# Side-chain requirements for an antibody Fv against a Citricoccus cytoplasmic protein

The target is a cytoplasmic protein from Citricoccus, or possibly one domain of it: MSQDPTETDGDLYATIFENEKVRVLEYRDTPGTRTHKHHHGDSLMVTLSDFQREITVAGSTRPVPLAANQVQWLPAQDHVGHNVGTTDTHVLFVELK

The starting binder is an antibody Fv: VH: EVQLVESGGGLIQPGGSLRLSCAASGLNFSLDRMHWVRQAPGKGLEWVSVLHLGILIFYADSVKGRFTISRNNSKNTLYLQMNSLRAEDTAIYYCARDYTNYFDSWGQGTLVTVSS VL: DIQMTQSPSSVSASVGDRVTITCRASQGRKNQYAWYQQKPGKAPQLLIYAASNLHSGVPPRFSGSGSGTDFTLTITSLQPEDFASYYCQQTGRLPKRTFGGGTKVEIK

Here is the predicted structure of the unmutated complex.
């Protein structure tokens, strides 16, 4: 059983670059979209749209409102994402290997 | 509403060159993944090339080194420069948008015929 | 590269028939597959994504199933507008978007 986001939510996550040091995932969704639970390794998250999401980790849900063109560190975690806003989510994840 | 309109097809001799254009509207052209897909007469679909974020460019092995994908963001236009054309390149060429990992918008296609 | 083997290459059927088209990938990609419909003289249109989800506006007589390497498209009651060619596609590994060879559904 895989928790990789490209396998749990392959209609939303695409691998756009990969070498021996990094993998870059592109994530896109629309308002109301909810992912399956999936695992992110340590990564930089780069936002390409304004969005409002809720992130659930171990049953606890928190809001994550972000503007476009931001860079955030995402420590390794398992989570479910839910777009609760009115705009599409568009994000790159630069995963460290 | 996404609209994609291809143009620039025609009849060309082997070894010749053509440039195809795809005019796009109703999408975020600079941020969406844009593809060329071709279909030889009576045959199936063959993926040709993708351009993403202006710098991420990939080609099918059958066209690598001969075809070049590019764009002009101010004109919302995708291009396919086709050099060293072969009879096997004869096809309808479609441009397509890949928004959610699937080709959700397609142009009508433009016919390229490579024949002596 | 992932090879997509689609069968049958053609099927003759009558209005009201159940039609099943299969696609096999040389390497499994869970649910990372799509189906397209192409009517004669027209561009392809997305029919099913992520193996089993209907694209907006697609009638419920279409369904997709399967995971891993084997996938099916089913039309449960064939209608006149369904006479077309159908293509499966592997979508999970960029940059390549490999298609199956296609299935032509023809009126009997």
């Amino acid at each position: 059983m895989s928790q990789d986001p490209t396998e749990t939510d392959g209609d939303l996550y695409a691998t756009i670059f990969e070498n021996e040091k990094v993998r870059v995932l592109e994530y896109r969704d629309t308002p109301g979209t909810r992912t399956h639970k999936h695992h992110h390794g340590d990564s930089l998250m780069v936002t390409l749209s304004d969005f409002q999401r809720e992130i659930t980790v171990a049953g606890s849900t928190r809001p994550v409102p972000l503007a476009a063109n931001q860079v955030q560190w995402l420590p390794a975690q398992d989570h479910v994402g839910h777009n609760v806003g009115t705009t599409d989510t568009h994000v790159l994840f630069v995963e460290l290997k | 509403e996404v609209q994609l309109v291809e143009s620039g097809g025609g009849l060309i001799q082997p070894g010749g060159s053509l440039r195809l254009s795809c005019a796009a509207s109703g999408l975020n052209f600079s941020l969406d993944r844009m593809h060329w897909v071709r279909q030889a007469p009576g045959k199936g679909l063959e993926w040709v090339s993708v351009l993403h974020l202006g710098i991420l460019i990939f080609y099918a092995d059958s066209v690598k080194g001969r075809f070049t994908i590019s764009r002009n963001n101010s004109k919302n236009t995708l291009y396919l420069q086709m050099n060293s054309l072969r009879a096997e390149d004869t096809a309808i060429y479609y441009c397509a948008r890949d928004y959610t990992n699937y080709f959700d918008s397609w142009g009508q296609g433009t016919l390229v015929t490579v024949s002596s | 590269d992932i090879q997509m083997t689609q069968s049958p290459s053609s099927v003759s059927a009558s209005v009201g028939d159940r039609v099943t088209i299969t696609c096999r990938a040389s390497q499994g990609r869970k649910n990372q597959y799509a189906w397209y419909q192409q009517k004669p003289g027209k561009a392809p249109q997305l029919l099913i994504y992520a193996a089993s989800n209907l694209h907006s506006g697609v009638p419920p007589r279409f369904s997709g199933s399967g995971s891993g390497t084997d996938f099916t498209l089913t039309i449960t009651s064939l209608q006149p507008e369904d006479f077309a060619s159908y293509y499966c596609q592997q979508t999970g590994r960029l940059p390549k978007r490999t298609f199956g060879g296609g299935t032509k559904v023809e009126i009997k």

Residues are numbered sequentially along each chain, not by an antibody convention, and those without a heavy-chain or light-chain label belong to the target. All structures and binding effects are computed, with no experimental measurement behind them.

The site spans a helix and loop from Thr6 to Leu12, a strand from Tyr13 to Glu18, and another strand bearing Glu26 and Arg28. It offers charged side chains, accessible backbone and nonpolar surface around Ala14 and Ile16. Each variant is made from the best design so far, called the parent, and compared with it.

## 1. Heavy-chain L53D, Y99F and N101Y with light-chain Y49R

Heavy-chain Tyr99 rests against Arg28 and hydrogen-bonds to Asp88, while heavy-chain Asn101 bonds to the backbone of Gly10 and Tyr13 and contacts Ala14. Heavy-chain Leu53 only grazes Ile16, as light-chain Tyr49 does Asp11.

The variant is expected to be a weaker binder and cannot be placed reliably on the target. Lost hydrogen bonds are a plausible cause, although no single swap can be blamed.

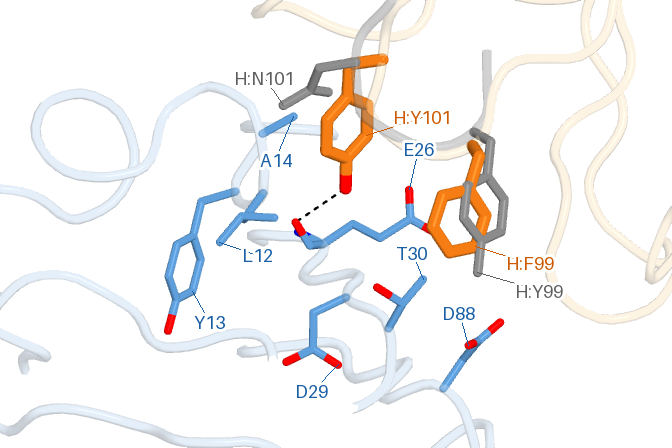
Heavy-chain N101Y and Y99F are shown near Tyr13, Ala14 and Asp88, with old side chains gray, new ones orange and target residues blue. In every panel, a dashed line is a polar contact in that particular model; the text counts only contacts that most of the models share.

## 2. Heavy-chain Y99N

Here only heavy-chain Tyr99, the partner of Arg28 and Asp88, is replaced. The swap is predicted to destabilize the complex, and no dependable binding geometry emerges. Asparagine can form hydrogen bonds, but it probably lacks the reach and the broad face that tyrosine presents to arginine.

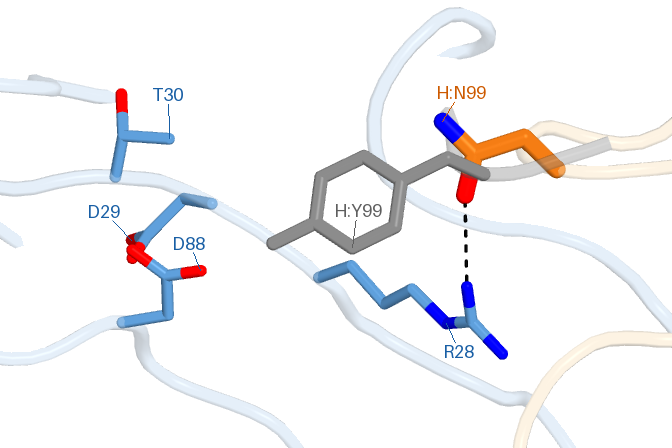
Heavy-chain Y99N is shown with Arg28 and Asp88.

## 3. Heavy-chain R33Y, H52K and N101Y with light-chain Q32K

Heavy-chain Arg33 and His52 both engage Glu26, through a salt bridge and a hydrogen bond respectively. Heavy-chain Asn101 holds the Gly10 and Tyr13 backbone, and light-chain Gln32 bonds to the Thr6 backbone while touching Gly10.

A weaker binder is expected. Its placement is uncertain, but the new lysines apparently fail to compensate for disturbing several polar contacts at once.

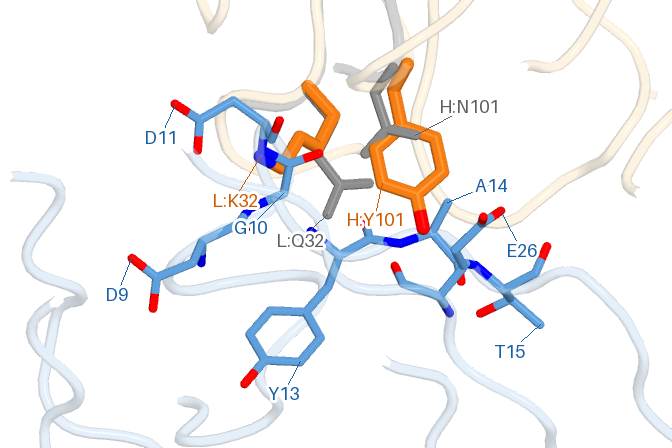
Heavy-chain N101Y and light-chain Q32K are laid onto the parent's pose near Gly10, Asp11 and Tyr13.

## 4. Light-chain N31S

Light-chain Asn31 makes only glancing contact with Glu7. Serine here is predicted to stabilize the complex, and the variant becomes the parent. The new residue hydrogen-bonds to the backbone of Glu7 and Gly10, perhaps because a short hydroxyl side chain fits closer to the main chain than an amide does.

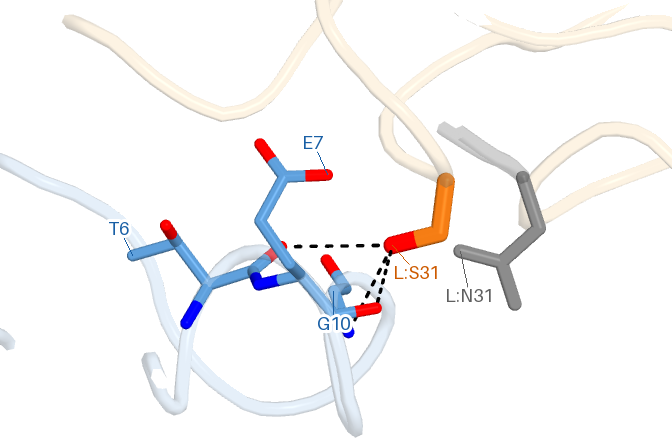
Light-chain N31S is shown with Thr6, Glu7 and Gly10.

## 5. Heavy-chain N101D with light-chain S31K, G92A and L94F

All the replaced residues bond to target backbone: heavy-chain Asn101 at Gly10 and Tyr13, light-chain Ser31 at Glu7 and Gly10, and light-chain Gly92 and Leu94, through their own backbones, at Thr15. The leucine also contacts Ile16.

This combination is expected to be a much weaker binder, with no trustworthy pose. Aspartate cannot donate hydrogen bonds as asparagine does, and the larger light-chain residues may crowd the target, but these effects cannot be separated.

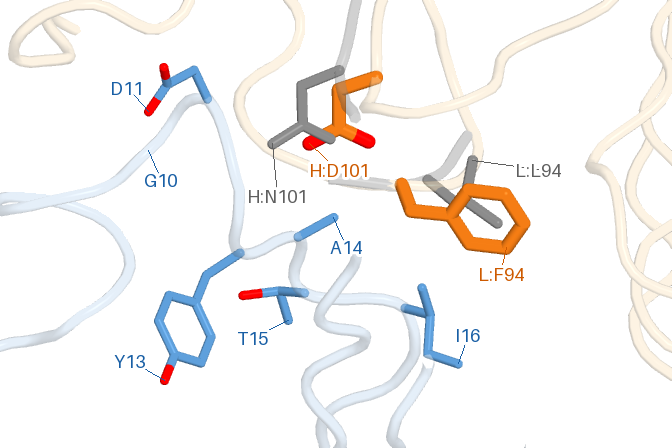
Heavy-chain N101D and light-chain L94F appear with Gly10, Tyr13, Thr15 and Ile16.

## 6. Heavy-chain Y102R

Heavy-chain Tyr102 lies against Asp11 in the starting design but has no consistent contact in the parent. The prediction is that arginine destabilizes the complex.

It merely brushes Asp11, forming no salt bridge. Meanwhile heavy-chain Asn101 loses its packing against Ala14, and light-chain Ser31 and Gly92 lose their bonds to Gly10 and Thr15 respectively. The tyrosine may therefore help position the surrounding loops.

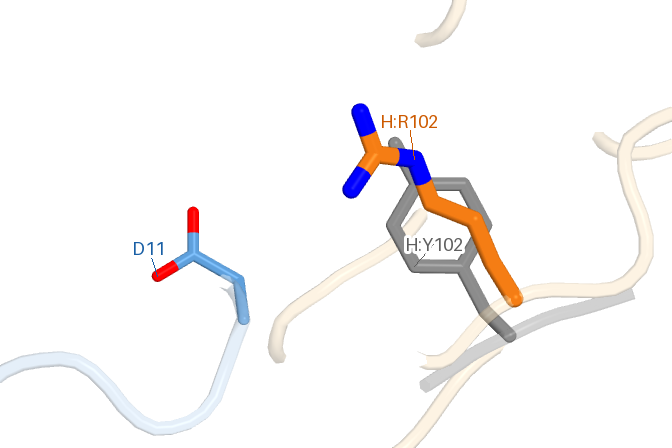
Heavy-chain Y102R is shown with Asp11.

## 7. Heavy-chain H52F

Heavy-chain His52 sits against Glu26 and hydrogen-bonds to it. Phenylalanine is predicted to destabilize the complex severely, leaving the binding geometry unresolved. Its ring cannot supply that hydrogen bond, and in this parent nothing seems to make up for the loss.

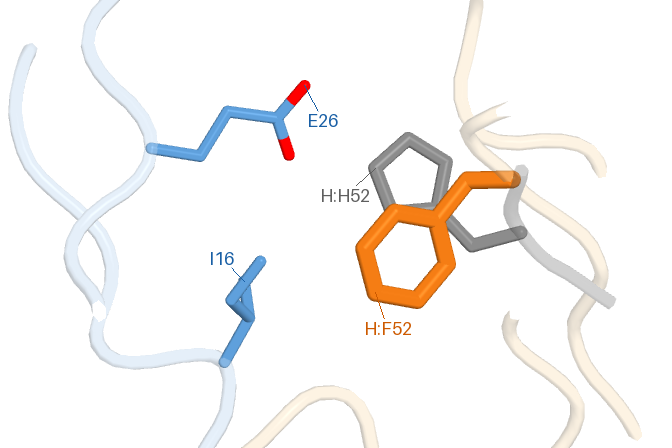
Heavy-chain H52F is shown with Ile16 and Glu26.

## 8. Heavy-chain D32L, Y99T and T100D with light-chain K30H

The heavy-chain swaps converge on Arg28, which forms a salt bridge with heavy-chain Asp32 and lies against heavy-chain Tyr99 and Thr100. That tyrosine also bonds to Asp88, and light-chain Lys30 meets Glu7 through packing and a backbone hydrogen bond.

The result is expected to be a far weaker binder. No reliable pose is available, but dismantling the surroundings of Arg28 is a likely contributor.

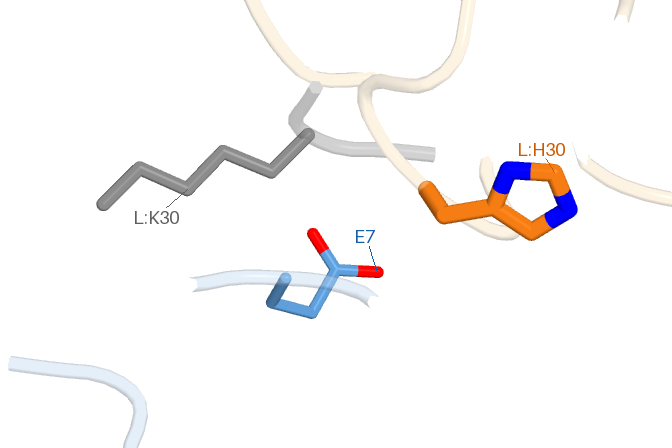
Light-chain K30H is laid onto the parent's pose beside Glu7.

## 9. Light-chain R93S

Light-chain Arg93 lies along Thr15 and forms a salt bridge with Glu18. This swap alone is predicted to destabilize the complex greatly, and the Fv has no well-defined placement. Serine has neither the length nor the charge of arginine, so it presumably gives up both interactions.

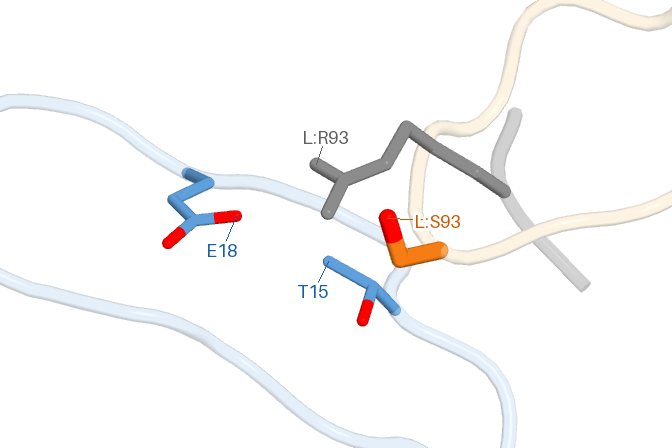
Light-chain R93S is shown with Thr15 and Glu18.

## 10. Light-chain L94T

Light-chain Leu94 pairs its backbone with that of Thr15 and sets its side chain against Ile16. With threonine, a much weaker binder is expected, and its contacts cannot be assigned. A shorter, polar, beta-branched residue may cover Ile16 poorly or disturb the backbone pairing.

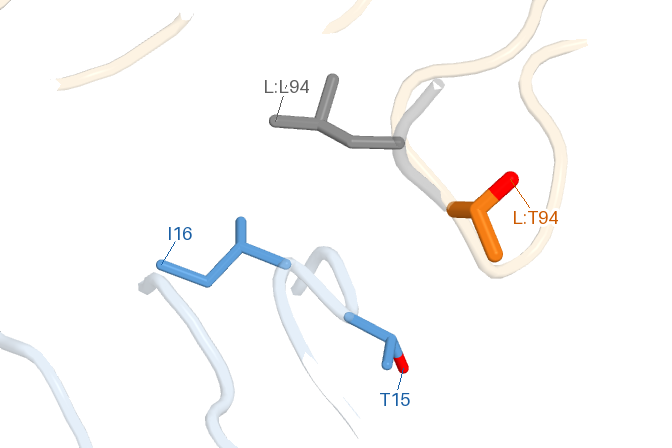
Light-chain L94T is shown with Thr15 and Ile16.

## 11. Heavy-chain R33K, H52F and T100V with light-chain T91K

Heavy-chain Arg33 and His52 hold Glu26, heavy-chain Thr100 touches Arg28, and light-chain Thr91 has no persistent target contact. Together the swaps are predicted to stabilize the complex substantially, and all pass into the new parent.

Heavy-chain Lys33 keeps the Glu26 salt bridge, while heavy-chain Phe52 nestles against Ile16, Glu26 and Leu92. Heavy-chain Val100 contacts Leu12, Tyr13 and Ala14 as well as Arg28, and light-chain Lys91 bonds to the Thr15 backbone.

Elsewhere, heavy-chain Tyr102 gains a bond to the Gly10 backbone as light-chain Ser31 loses its own, and light-chain Arg93 adds packing against Glu18. Heavy-chain Leu31 and Tyr99 lose their bonds to Arg28 and Asp88 respectively, and heavy-chain Arg97 comes near the like-charged Arg28.

Broader nonpolar packing plausibly outweighs these costs, though no swap can take individual credit. Since heavy-chain H52F alone is predicted to be strongly destabilizing, its effect probably depends on the accompanying swaps.

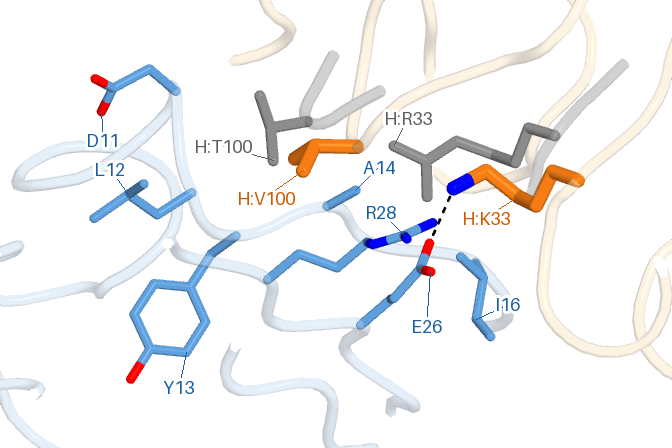
Heavy-chain T100V and R33K appear with Leu12, Tyr13, Ala14, Glu26 and Arg28.

## 12. Heavy-chain D32E

Heavy-chain Asp32 forms a salt bridge with Arg28. The glutamate variant is expected to be a stronger binder and replaces the parent. The bridge persists, while heavy-chain Tyr102 loses its bond to Gly10. These contacts do not explain the gain, although the extra methylene may let the charges meet with less strain.

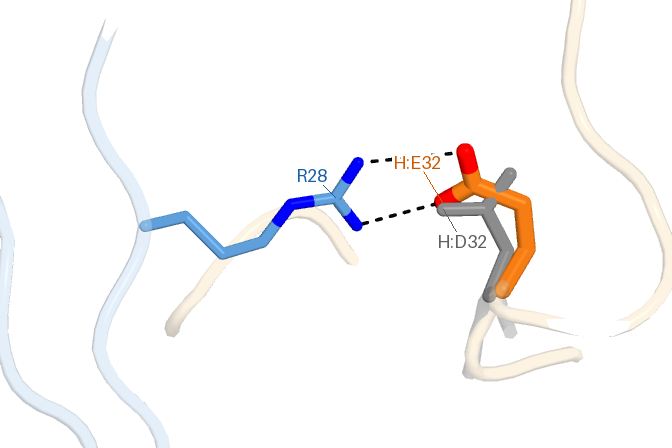
Heavy-chain D32E is shown with Arg28.

## 13. Heavy-chain E32Y with light-chain S31T, Y49W and K91L

Heavy-chain Glu32 pairs with Arg28. Light-chain Ser31 now bonds to the Thr6 backbone and touches Gly10, light-chain Tyr49 rests on Asp11, and light-chain Lys91 bonds to the Thr15 backbone.

These swaps are predicted to destabilize the complex markedly. Heavy-chain Tyr32 contacts Arg28 without a salt bridge, light-chain Trp49 stays against Asp11, and light-chain Thr31 and Leu91 make no lasting contact. Heavy-chain Phe52 also loses Leu92.

The missing polar interactions probably outweigh what is recovered: heavy-chain Leu31 bonds to Arg28 again, light-chain Lys30 returns to Glu7, and heavy-chain Arg97 is no longer close to Arg28.

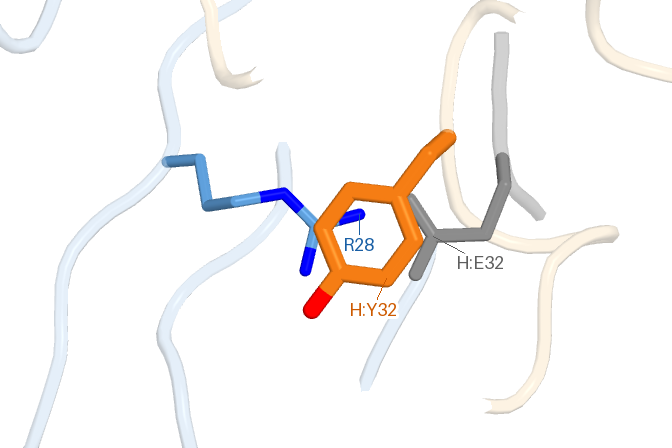
Heavy-chain E32Y is shown with Arg28.

## 14. Heavy-chain N28T

Heavy-chain Asn28 has no sustained contact with the target. Predicted stability is essentially unchanged by the swap, and the parent is retained. Threonine does not engage the target either, which likely explains the indifference.

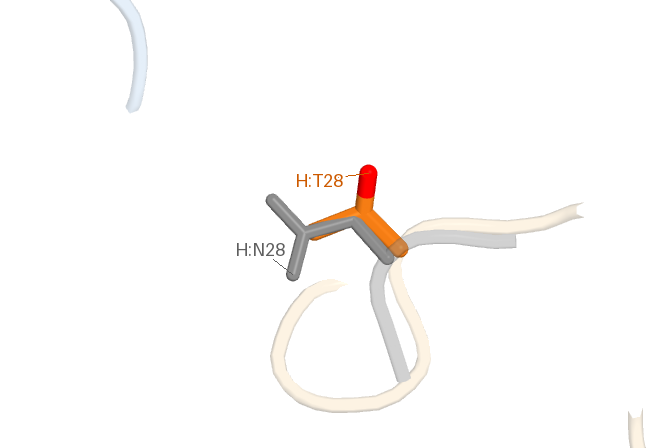
Heavy-chain N28T is shown, with no target residue near enough to draw.

## 15. Heavy-chain N101F

Heavy-chain Asn101 still bonds to the Gly10 and Tyr13 backbone and touches Ala14. Phenylalanine is expected to make a far weaker binder, for which no credible pose is found. Its ring is bulkier and cannot reproduce those bonds. A need for a compact amide would also fit the tyrosine and aspartate variants, although they carry other swaps.

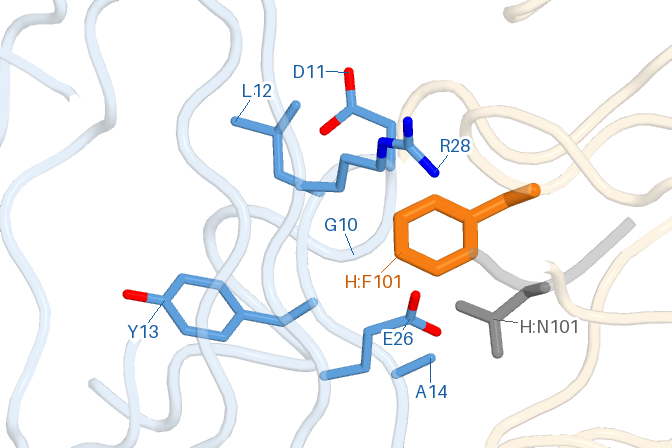
Heavy-chain N101F is shown with Gly10, Tyr13 and Ala14.

## The resulting design and the target's preferences

The best design is variant 12, which carries heavy-chain D32E, R33K, H52F and T100V with light-chain N31S and T91K. Its interface is modelled with confidence, and it is expected to be a much stronger binder than the starting Fv.

Its sequence is: VH: EVQLVESGGGLIQPGGSLRLSCAASGLNFSLEKMHWVRQAPGKGLEWVSVLFLGILIFYADSVKGRFTISRNNSKNTLYLQMNSLRAEDTAIYYCARDYVNYFDSWGQGTLVTVSS VL: DIQMTQSPSSVSASVGDRVTITCRASQGRKSQYAWYQQKPGKAPQLLIYAASNLHSGVPPRFSGSGSGTDFTLTITSLQPEDFASYYCQQKGRLPKRTFGGGTKVEIK

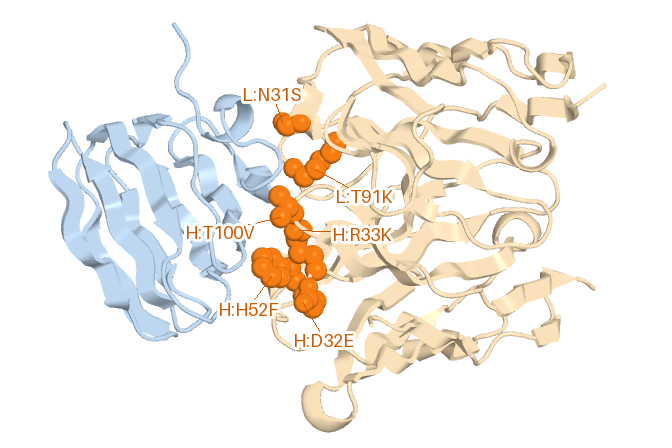
The whole final complex is shown with the target pale blue, the binder pale orange and side chains that differ from the start as orange spheres.

The predictions favor complementary charges along the target's strands: glutamate at heavy-chain 32 for Arg28, a positive residue at heavy-chain 33 for Glu26, and arginine at light-chain 93 for Glu18. They also favor hydrogen-bonding partners for the target backbone, namely asparagine at heavy-chain 101, serine at light-chain 31 and, on evidence from combined swaps only, lysine at light-chain 91.

For packing, they favor tyrosine at heavy-chain 99 against Arg28 and leucine at light-chain 94, which finally rests on Phe17. Heavy-chain Val100 and Phe52 cover the surface around Ala14 and Ile16, but are supported only alongside the lysines introduced with them.

The changes they disfavor are putting a bulky ring in place of heavy-chain Asn101, removing the charge from a salt bridge, shortening heavy-chain Tyr99 or light-chain Leu94 to small polar residues, placing arginine at heavy-chain 102, and introducing heavy-chain Phe52 on its own.